Minibinder variants against a cyanobacterial GFA family protein

The binder covers an exposed strand near the N terminus of the target, a GFA family protein from Cyanophyceae, and reaches a loop farther along the chain. All structures and binding effects here are computed predictions, not measurements.

Target: MLRRATFSIEIEQKIMVTGRCLCGAIEYQIELIPGQVYSCHCTLCQRAHGTAFATQALAVGDTLNFIKGKDKLTDYFSGGGYRAFCSVCGSRLMNYAEDKSQYVSVAVGGIEDNDQICPVANVCIESQRSWATEVKNIPSYKGIPKEVAE

Starting binder, 70 residues: QPASKRFTFILDFEEQTIEVFHKGKDIMFMGKDGKVTLMPPKSELARQGINIEAVKKVALELREKYLLNQ

The binder's first strand runs antiparallel to the target's, with binder K5, F7, F9, L11 and F13 making backbone hydrogen bonds to target I11, I9, F7, A5 and R3, respectively. Its second helix lies over target F7, I9 and I11. Each variant is made from the template, the best design so far, and all swaps are in the binder.

Variant 1. The swaps are L11Q, D12E and E14I. Binder L11 rests against target F7, D12 forms a salt bridge with target R4, and loop residue E14 has no lasting contact. Compared with the template, the variant shows a large loss of predicted affinity. No reliable pose emerges. A polar glutamine may suit the aromatic neighbor poorly, but the swaps cannot be separated.

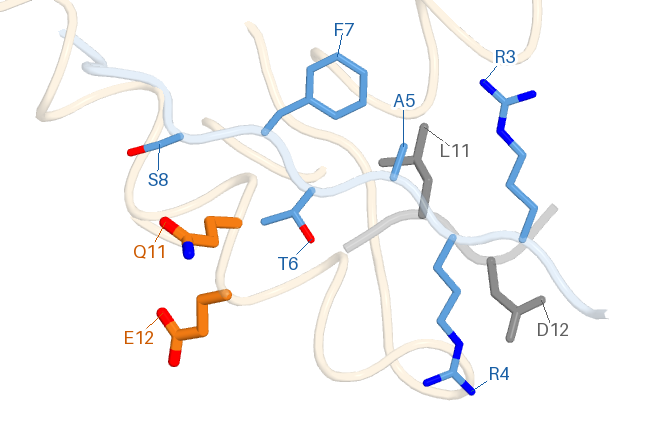
L11Q and D12E laid onto the template's pose near target R3 through S8, with old side chains gray, new ones orange and target residues blue. The close-ups each come from a single predicted structure, whose polar contacts are dashed; the description keeps to bonds found in a majority of the models.

Variant 2. This combines R6K, F13M and V55F. Binder R6 hydrogen-bonds to target S8 and pairs with target E10, F13 covers target R3 through A5, and V55 touches target I11. The predicted binding verdict is neutral. The lysine and new phenylalanine only graze the target, while methionine holds on to target R3. A new salt bridge from binder K42 to target D115 may offset the losses. The template stays.

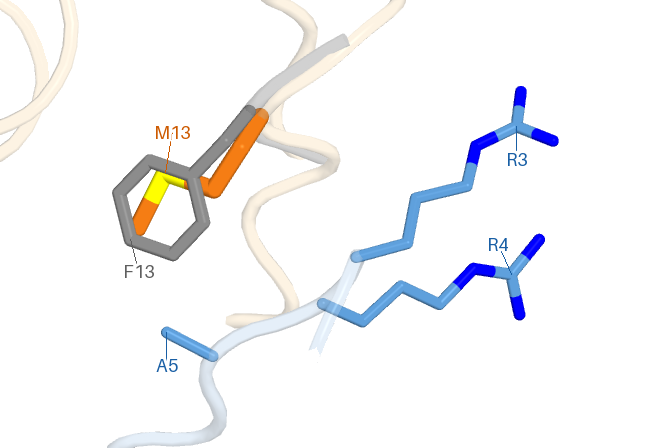
F13M beside target R3, R4 and A5.

Variant 3. The swaps are S4I, I10T and K42R. In the first strand, binder S4 makes no lasting contact and I10 skims target R4 through T6; K42, in the first helix, brushes target D115, Q116 and C118. The predicted effect on binding is favorable, and this becomes the template. Isoleucine meets target E10, threonine touches target R4 and hydrogen-bonds to target T6, and arginine lies against target C118. Binder A3 also gains a backbone bond to target Q13. Better-matched side chains and longer strand pairing may each contribute.

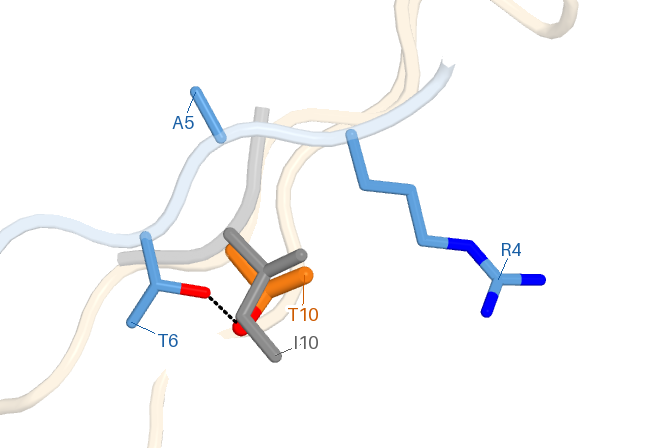
I10T beside target R4, A5 and T6.

Variant 4. Next come A3R, L62F and Y66F. Binder A3 bonds to the backbone of target Q13, while in the second helix L62 contacts target F7 and I9, and Y66 contacts target F7. These swaps make for an essentially unchanged binder in the prediction. Arginine adds a salt bridge to target E31, and the phenylalanines keep the old contacts. The hydroxyl of binder Y66 appears dispensable, and the new charge pair brings no net gain.

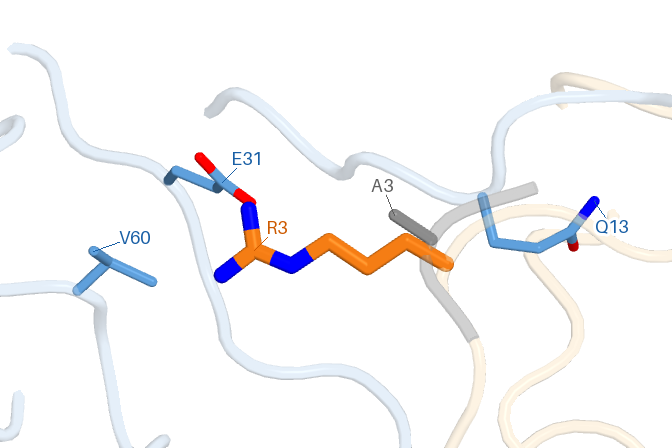
A3R near target Q13, E31 and V60.

Variant 5. This pairs L11I with G49A. Binder L11 bonds to the backbone of target A5 and touches target F7; loop residue G49 grazes target Q13, P34 and G35. Relative to the template, predicted affinity is about the same. Isoleucine preserves the leucine's contacts, and alanine settles against target P34. Either branched hydrocarbon seems to serve at binder position 11.

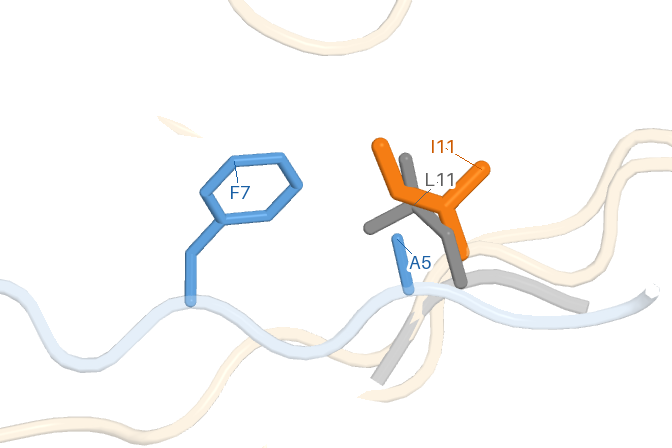
L11I beside target A5 and F7.

Variant 6. The swaps are A3P, A46I and V58F. Binder A3 and first-helix A46 make backbone bonds to target Q13 and G35, respectively, and V58 sits over target I9 and I11. The predicted verdict is strongly favorable, and all three swaps enter the template. The backbone bonds survive, proline adds packing with target Q13 and I33, isoleucine reaches target C118, and phenylalanine covers target I9 and I11. The backbones of binder I52 and E53 now bond to target Q116. Larger nonpolar side chains probably fill the interface better, though no single swap can take the credit.

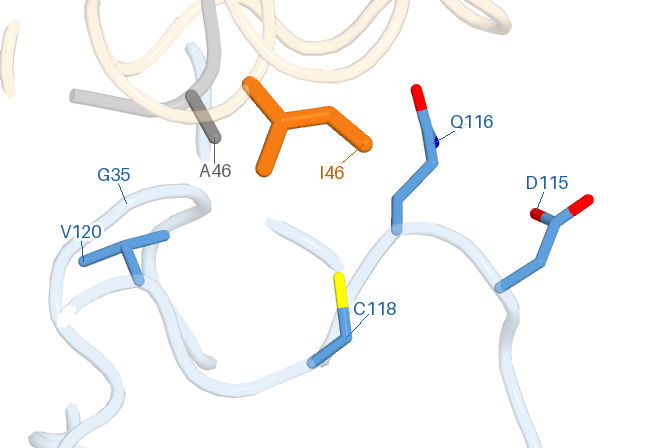
A46I near target G35, Q116, C118 and V120.

Variant 7. This carries D12N, R47K and E53F. Binder D12 now forms salt bridges with target R3 and R4, R47 leans on target V120, and E53 contacts target Q116. The computed effect on binding is strongly unfavorable. The complex has no dependable pose. Removing a negative charge beside the target's arginines is a plausible cause, but the other swaps may matter as much.

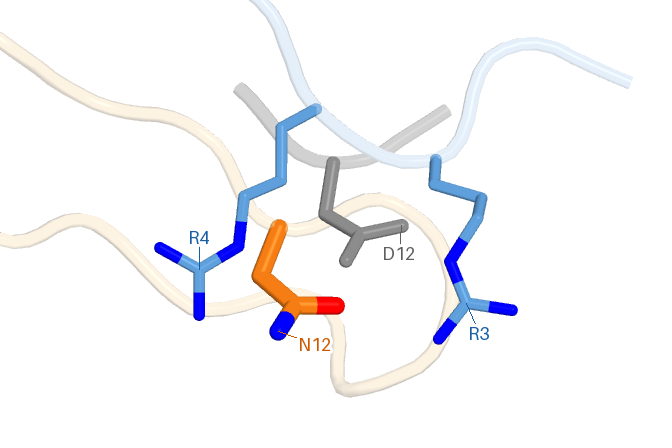
D12N beside target R3 and R4.

Variant 8. The swaps are R6E and F13L. Binder R6 lies along target E10, and F13 spans target R3 through A5. Against the target, the pair makes for a binder of about equal predicted strength. Glutamate only skims the strand, and leucine keeps the backbone bond and packing with target R3. Together with variant 2, this suggests that neither the charge at binder position 6 nor the ring at 13 is essential.

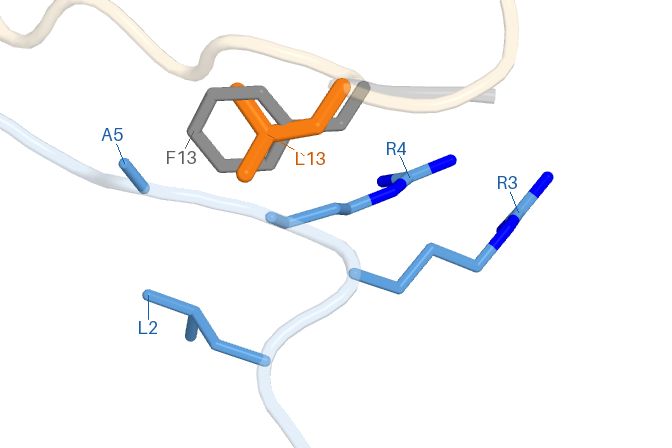
F13L near target L2, R3, R4 and A5.

Variant 9. Here the swaps are P3T, F7I and N51I. Binder P3 touches target Q13 and I33, and F7 covers target I11 and Q13. Loop residue N51 hydrogen-bonds to target Q13, K14 and Q116 and touches target I15. Compared with the template, predicted affinity falls sharply. No trustworthy pose results. Isoleucine cannot make asparagine's side-chain hydrogen bonds, which may matter, as may the loss of the proline and phenylalanine rings.

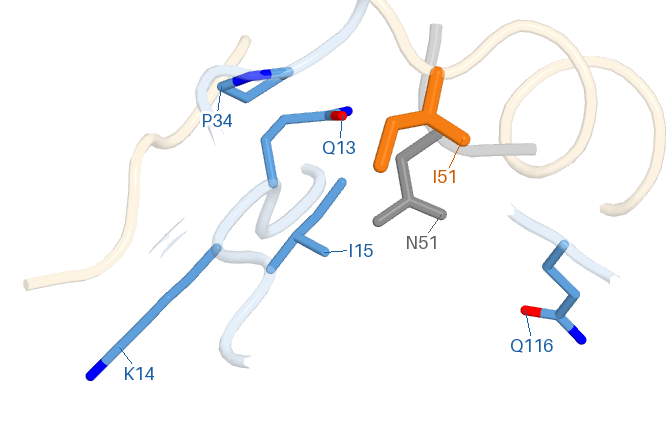
N51I among target Q13, K14, I15, P34 and Q116.

Variant 10. This combines F9Y, E15Q and I46Q. Binder F9 rests on target I9, loop residue E15 forms a salt bridge with target R3, and I46 contacts target G35 and C118. The predicted verdict is strongly unfavorable. The binder's placement is too uncertain to read contacts from. Adding polar groups at nonpolar contacts and removing a charge pair could all contribute.

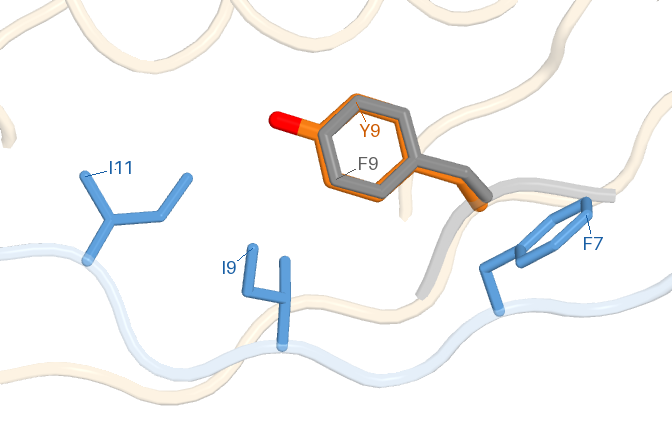
F9Y near target F7, I9 and I11.

Variant 11. The swaps are R42K, I52T and A54I. In the template, binder R42 pairs with target D115; in the second helix, the backbone of I52 bonds to target Q116 and A54 grazes target I11. The predicted effect on binding is unfavorable. Lysine keeps the salt bridge, threonine adds a hydrogen bond to target Q116, and isoleucine reaches target K14. However, binder N51 loses its hydrogen bond to target Q116 and its packing with target Q13 and I15, while binder E53 sits near the like charge of target D115. These disturbances may outweigh the additions.

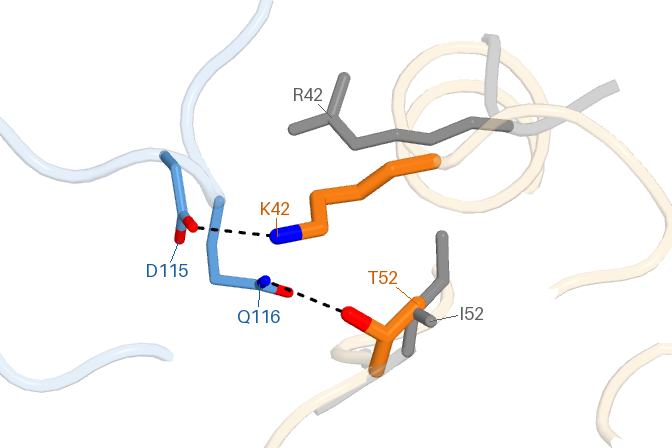
R42K and I52T near target D115 and Q116.

Variant 12. This pairs N51V with E53H. Binder N51 links target Q13 through I15 with Q116, and E53 both touches that glutamine and bonds to it through the backbone. The swaps make for a much worse predicted binder. Valine retains only the contacts with target Q13, and histidine has no lasting partner. Binder I46 lets go of target G35 and C118, and binder P3 leaves target I33. The polar network around target Q116 probably helps seat this whole side of the binder.

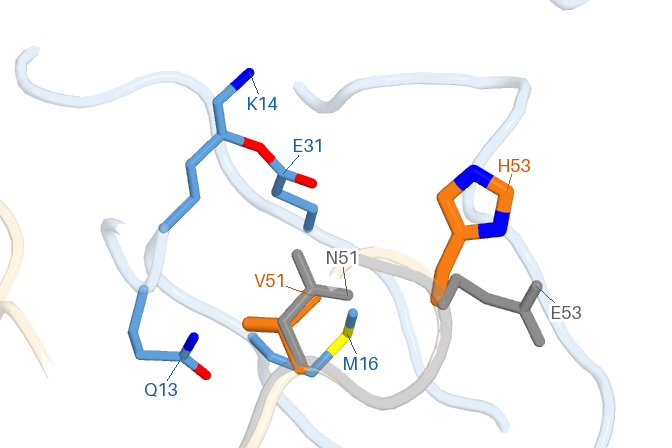
N51V and E53H near target Q13, K14, M16 and E31, with the old binder laid onto the new pose.

Variant 13. The swaps are E14K and I46Q. Binder E14 now forms a salt bridge with target R3, and I46 lies against target C118. Relative to the template, the variant shows a large loss of predicted affinity. Lysine puts a positive charge beside target R3, and glutamine trades packing with target C118 for a hydrogen bond to the backbone of target Q116. The salt bridge from binder R42 to target D115 also disappears. Repulsion and lost packing are both plausible causes; I46Q also appears in variant 10, but never alone.

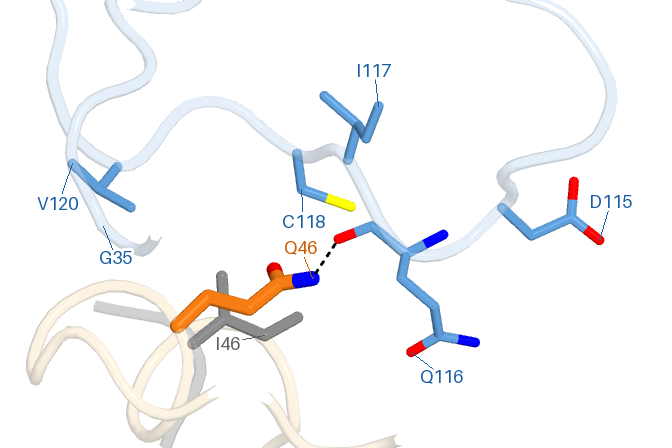
I46Q near target G35, D115, Q116, C118 and V120.

Variant 14. This carries K5Y, R47P and A54G. Binder K5 pairs with the backbone of target I11 and touches target Q13, R47 contacts target V120, and A54 skims target I11. The computed verdict is strongly unfavorable. No credible pose is found. Proline and glycine both tend to destabilize helices, so the cause may lie in the binder's own fold.

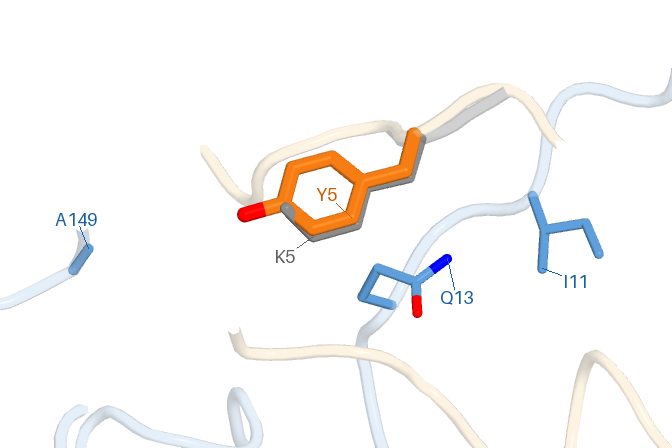
K5Y laid onto the template's pose near target I11, Q13 and A149.

Variant 15. The swaps are P2F and M39K, both in loops. Binder P2 touches target K14 and V60, while M39 has no lasting contact. The predicted effect on binding is favorable, and this becomes the template. Phenylalanine spreads across target Q13, K14, E31, I33, V60 and T63, and lysine stays clear. The gain comes even though binder I46 loses its backbone bond to target G35. The ring's wider coverage is the likelier explanation, although it is not tested alone.

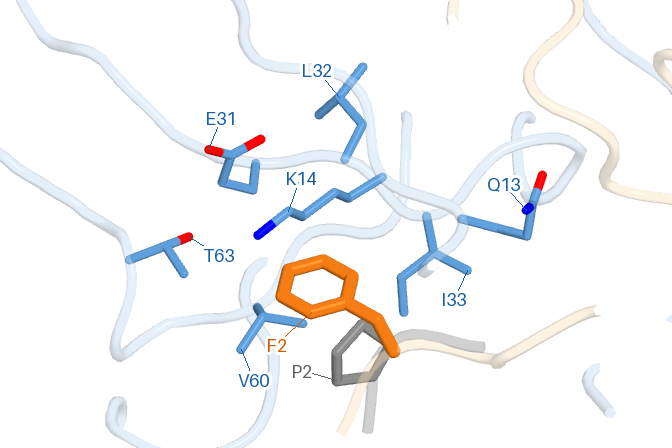
P2F among target Q13, K14, E31, I33, V60 and T63.

Variant 16. This pairs K5L with V36A. Binder K5 contacts target I11 and Q13, and V36, in the fourth strand, makes no lasting contact. The swaps make for an essentially unchanged binder in the prediction. Leucine keeps the backbone bond and the packing, and alanine stays away from the target. Binder position 5 seems not to need a charge. The template stays.

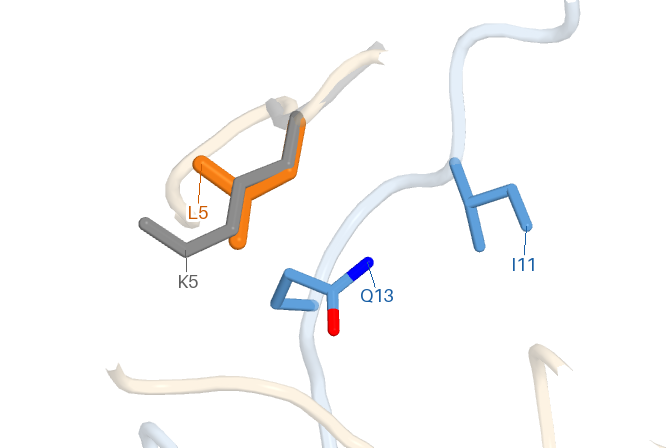
K5L beside target I11 and Q13.

Variant 17. The swaps are K5L, T8E and S43P. Binder K5 again meets target I11 and Q13, T8 brushes target T6 and F7, and first-helix S43 has no lasting partner. Compared with the template, predicted affinity is about the same. Leucine behaves as before, proline stays off the target, and glutamate touches and hydrogen-bonds to target S8. That bond may be too exposed to water to add much.

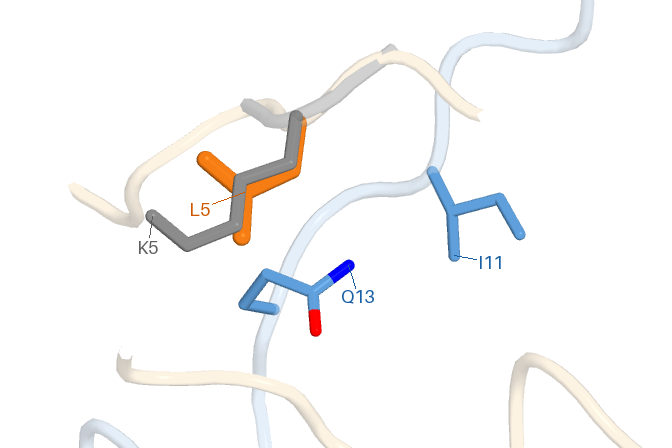
K5L, in this variant, beside target I11 and Q13.

The best design overall is variant 15, carrying P2F, A3P, S4I, I10T, M39K, K42R, A46I and V58F. It has a confidently modelled interface and is predicted to bind far better than the starting binder.

Final binder: QFPIKRFTFTLDFEEQTIEVFHKGKDIMFMGKDGKVTLKPPRSELIRQGINIEAVKKFALELREKYLLNQ

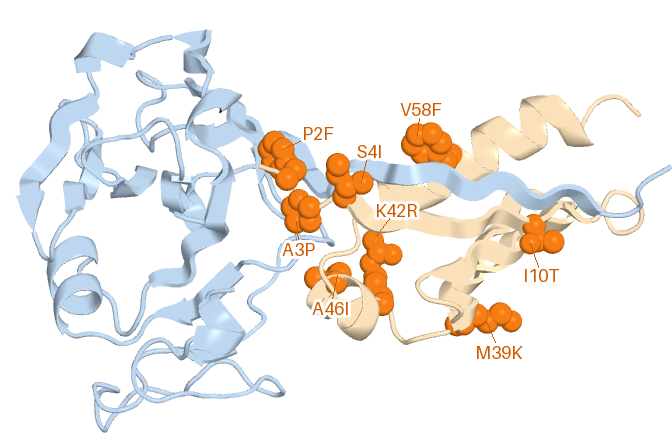
The whole final complex, with the target pale blue, the binder pale orange and side chains that differ from the start as orange spheres.

The predictions favor a binder that pairs backbone to backbone with the target strand from R3 to Q13 and covers target F7, I9 and I11 with hydrophobic side chains, here binder F7, F9, L11, F58, L62 and Y66. They favor further nonpolar bulk at the margins: binder F2 and P3 near target I33 and V60, and binder I46 against target C118. Among polar contacts, they favor acidic residues at binder positions 12 and 14 facing target R3 and R4, a basic residue at 42 facing target D115, and asparagine at 51, with the backbone of 52 and 53, engaging target Q116. Binder positions 5, 6 and 13 accept some variety, and an extra hydrogen bond or salt bridge does not by itself ensure a predicted gain.

The warnings all rest on combined swaps. With that limit, the predictions argue against positive charge beside target R3, glutamine in place of the hydrophobic residues at binder 11 or 46, nonpolar replacements for binder N51, and helix-breaking residues at binder 47 and 54.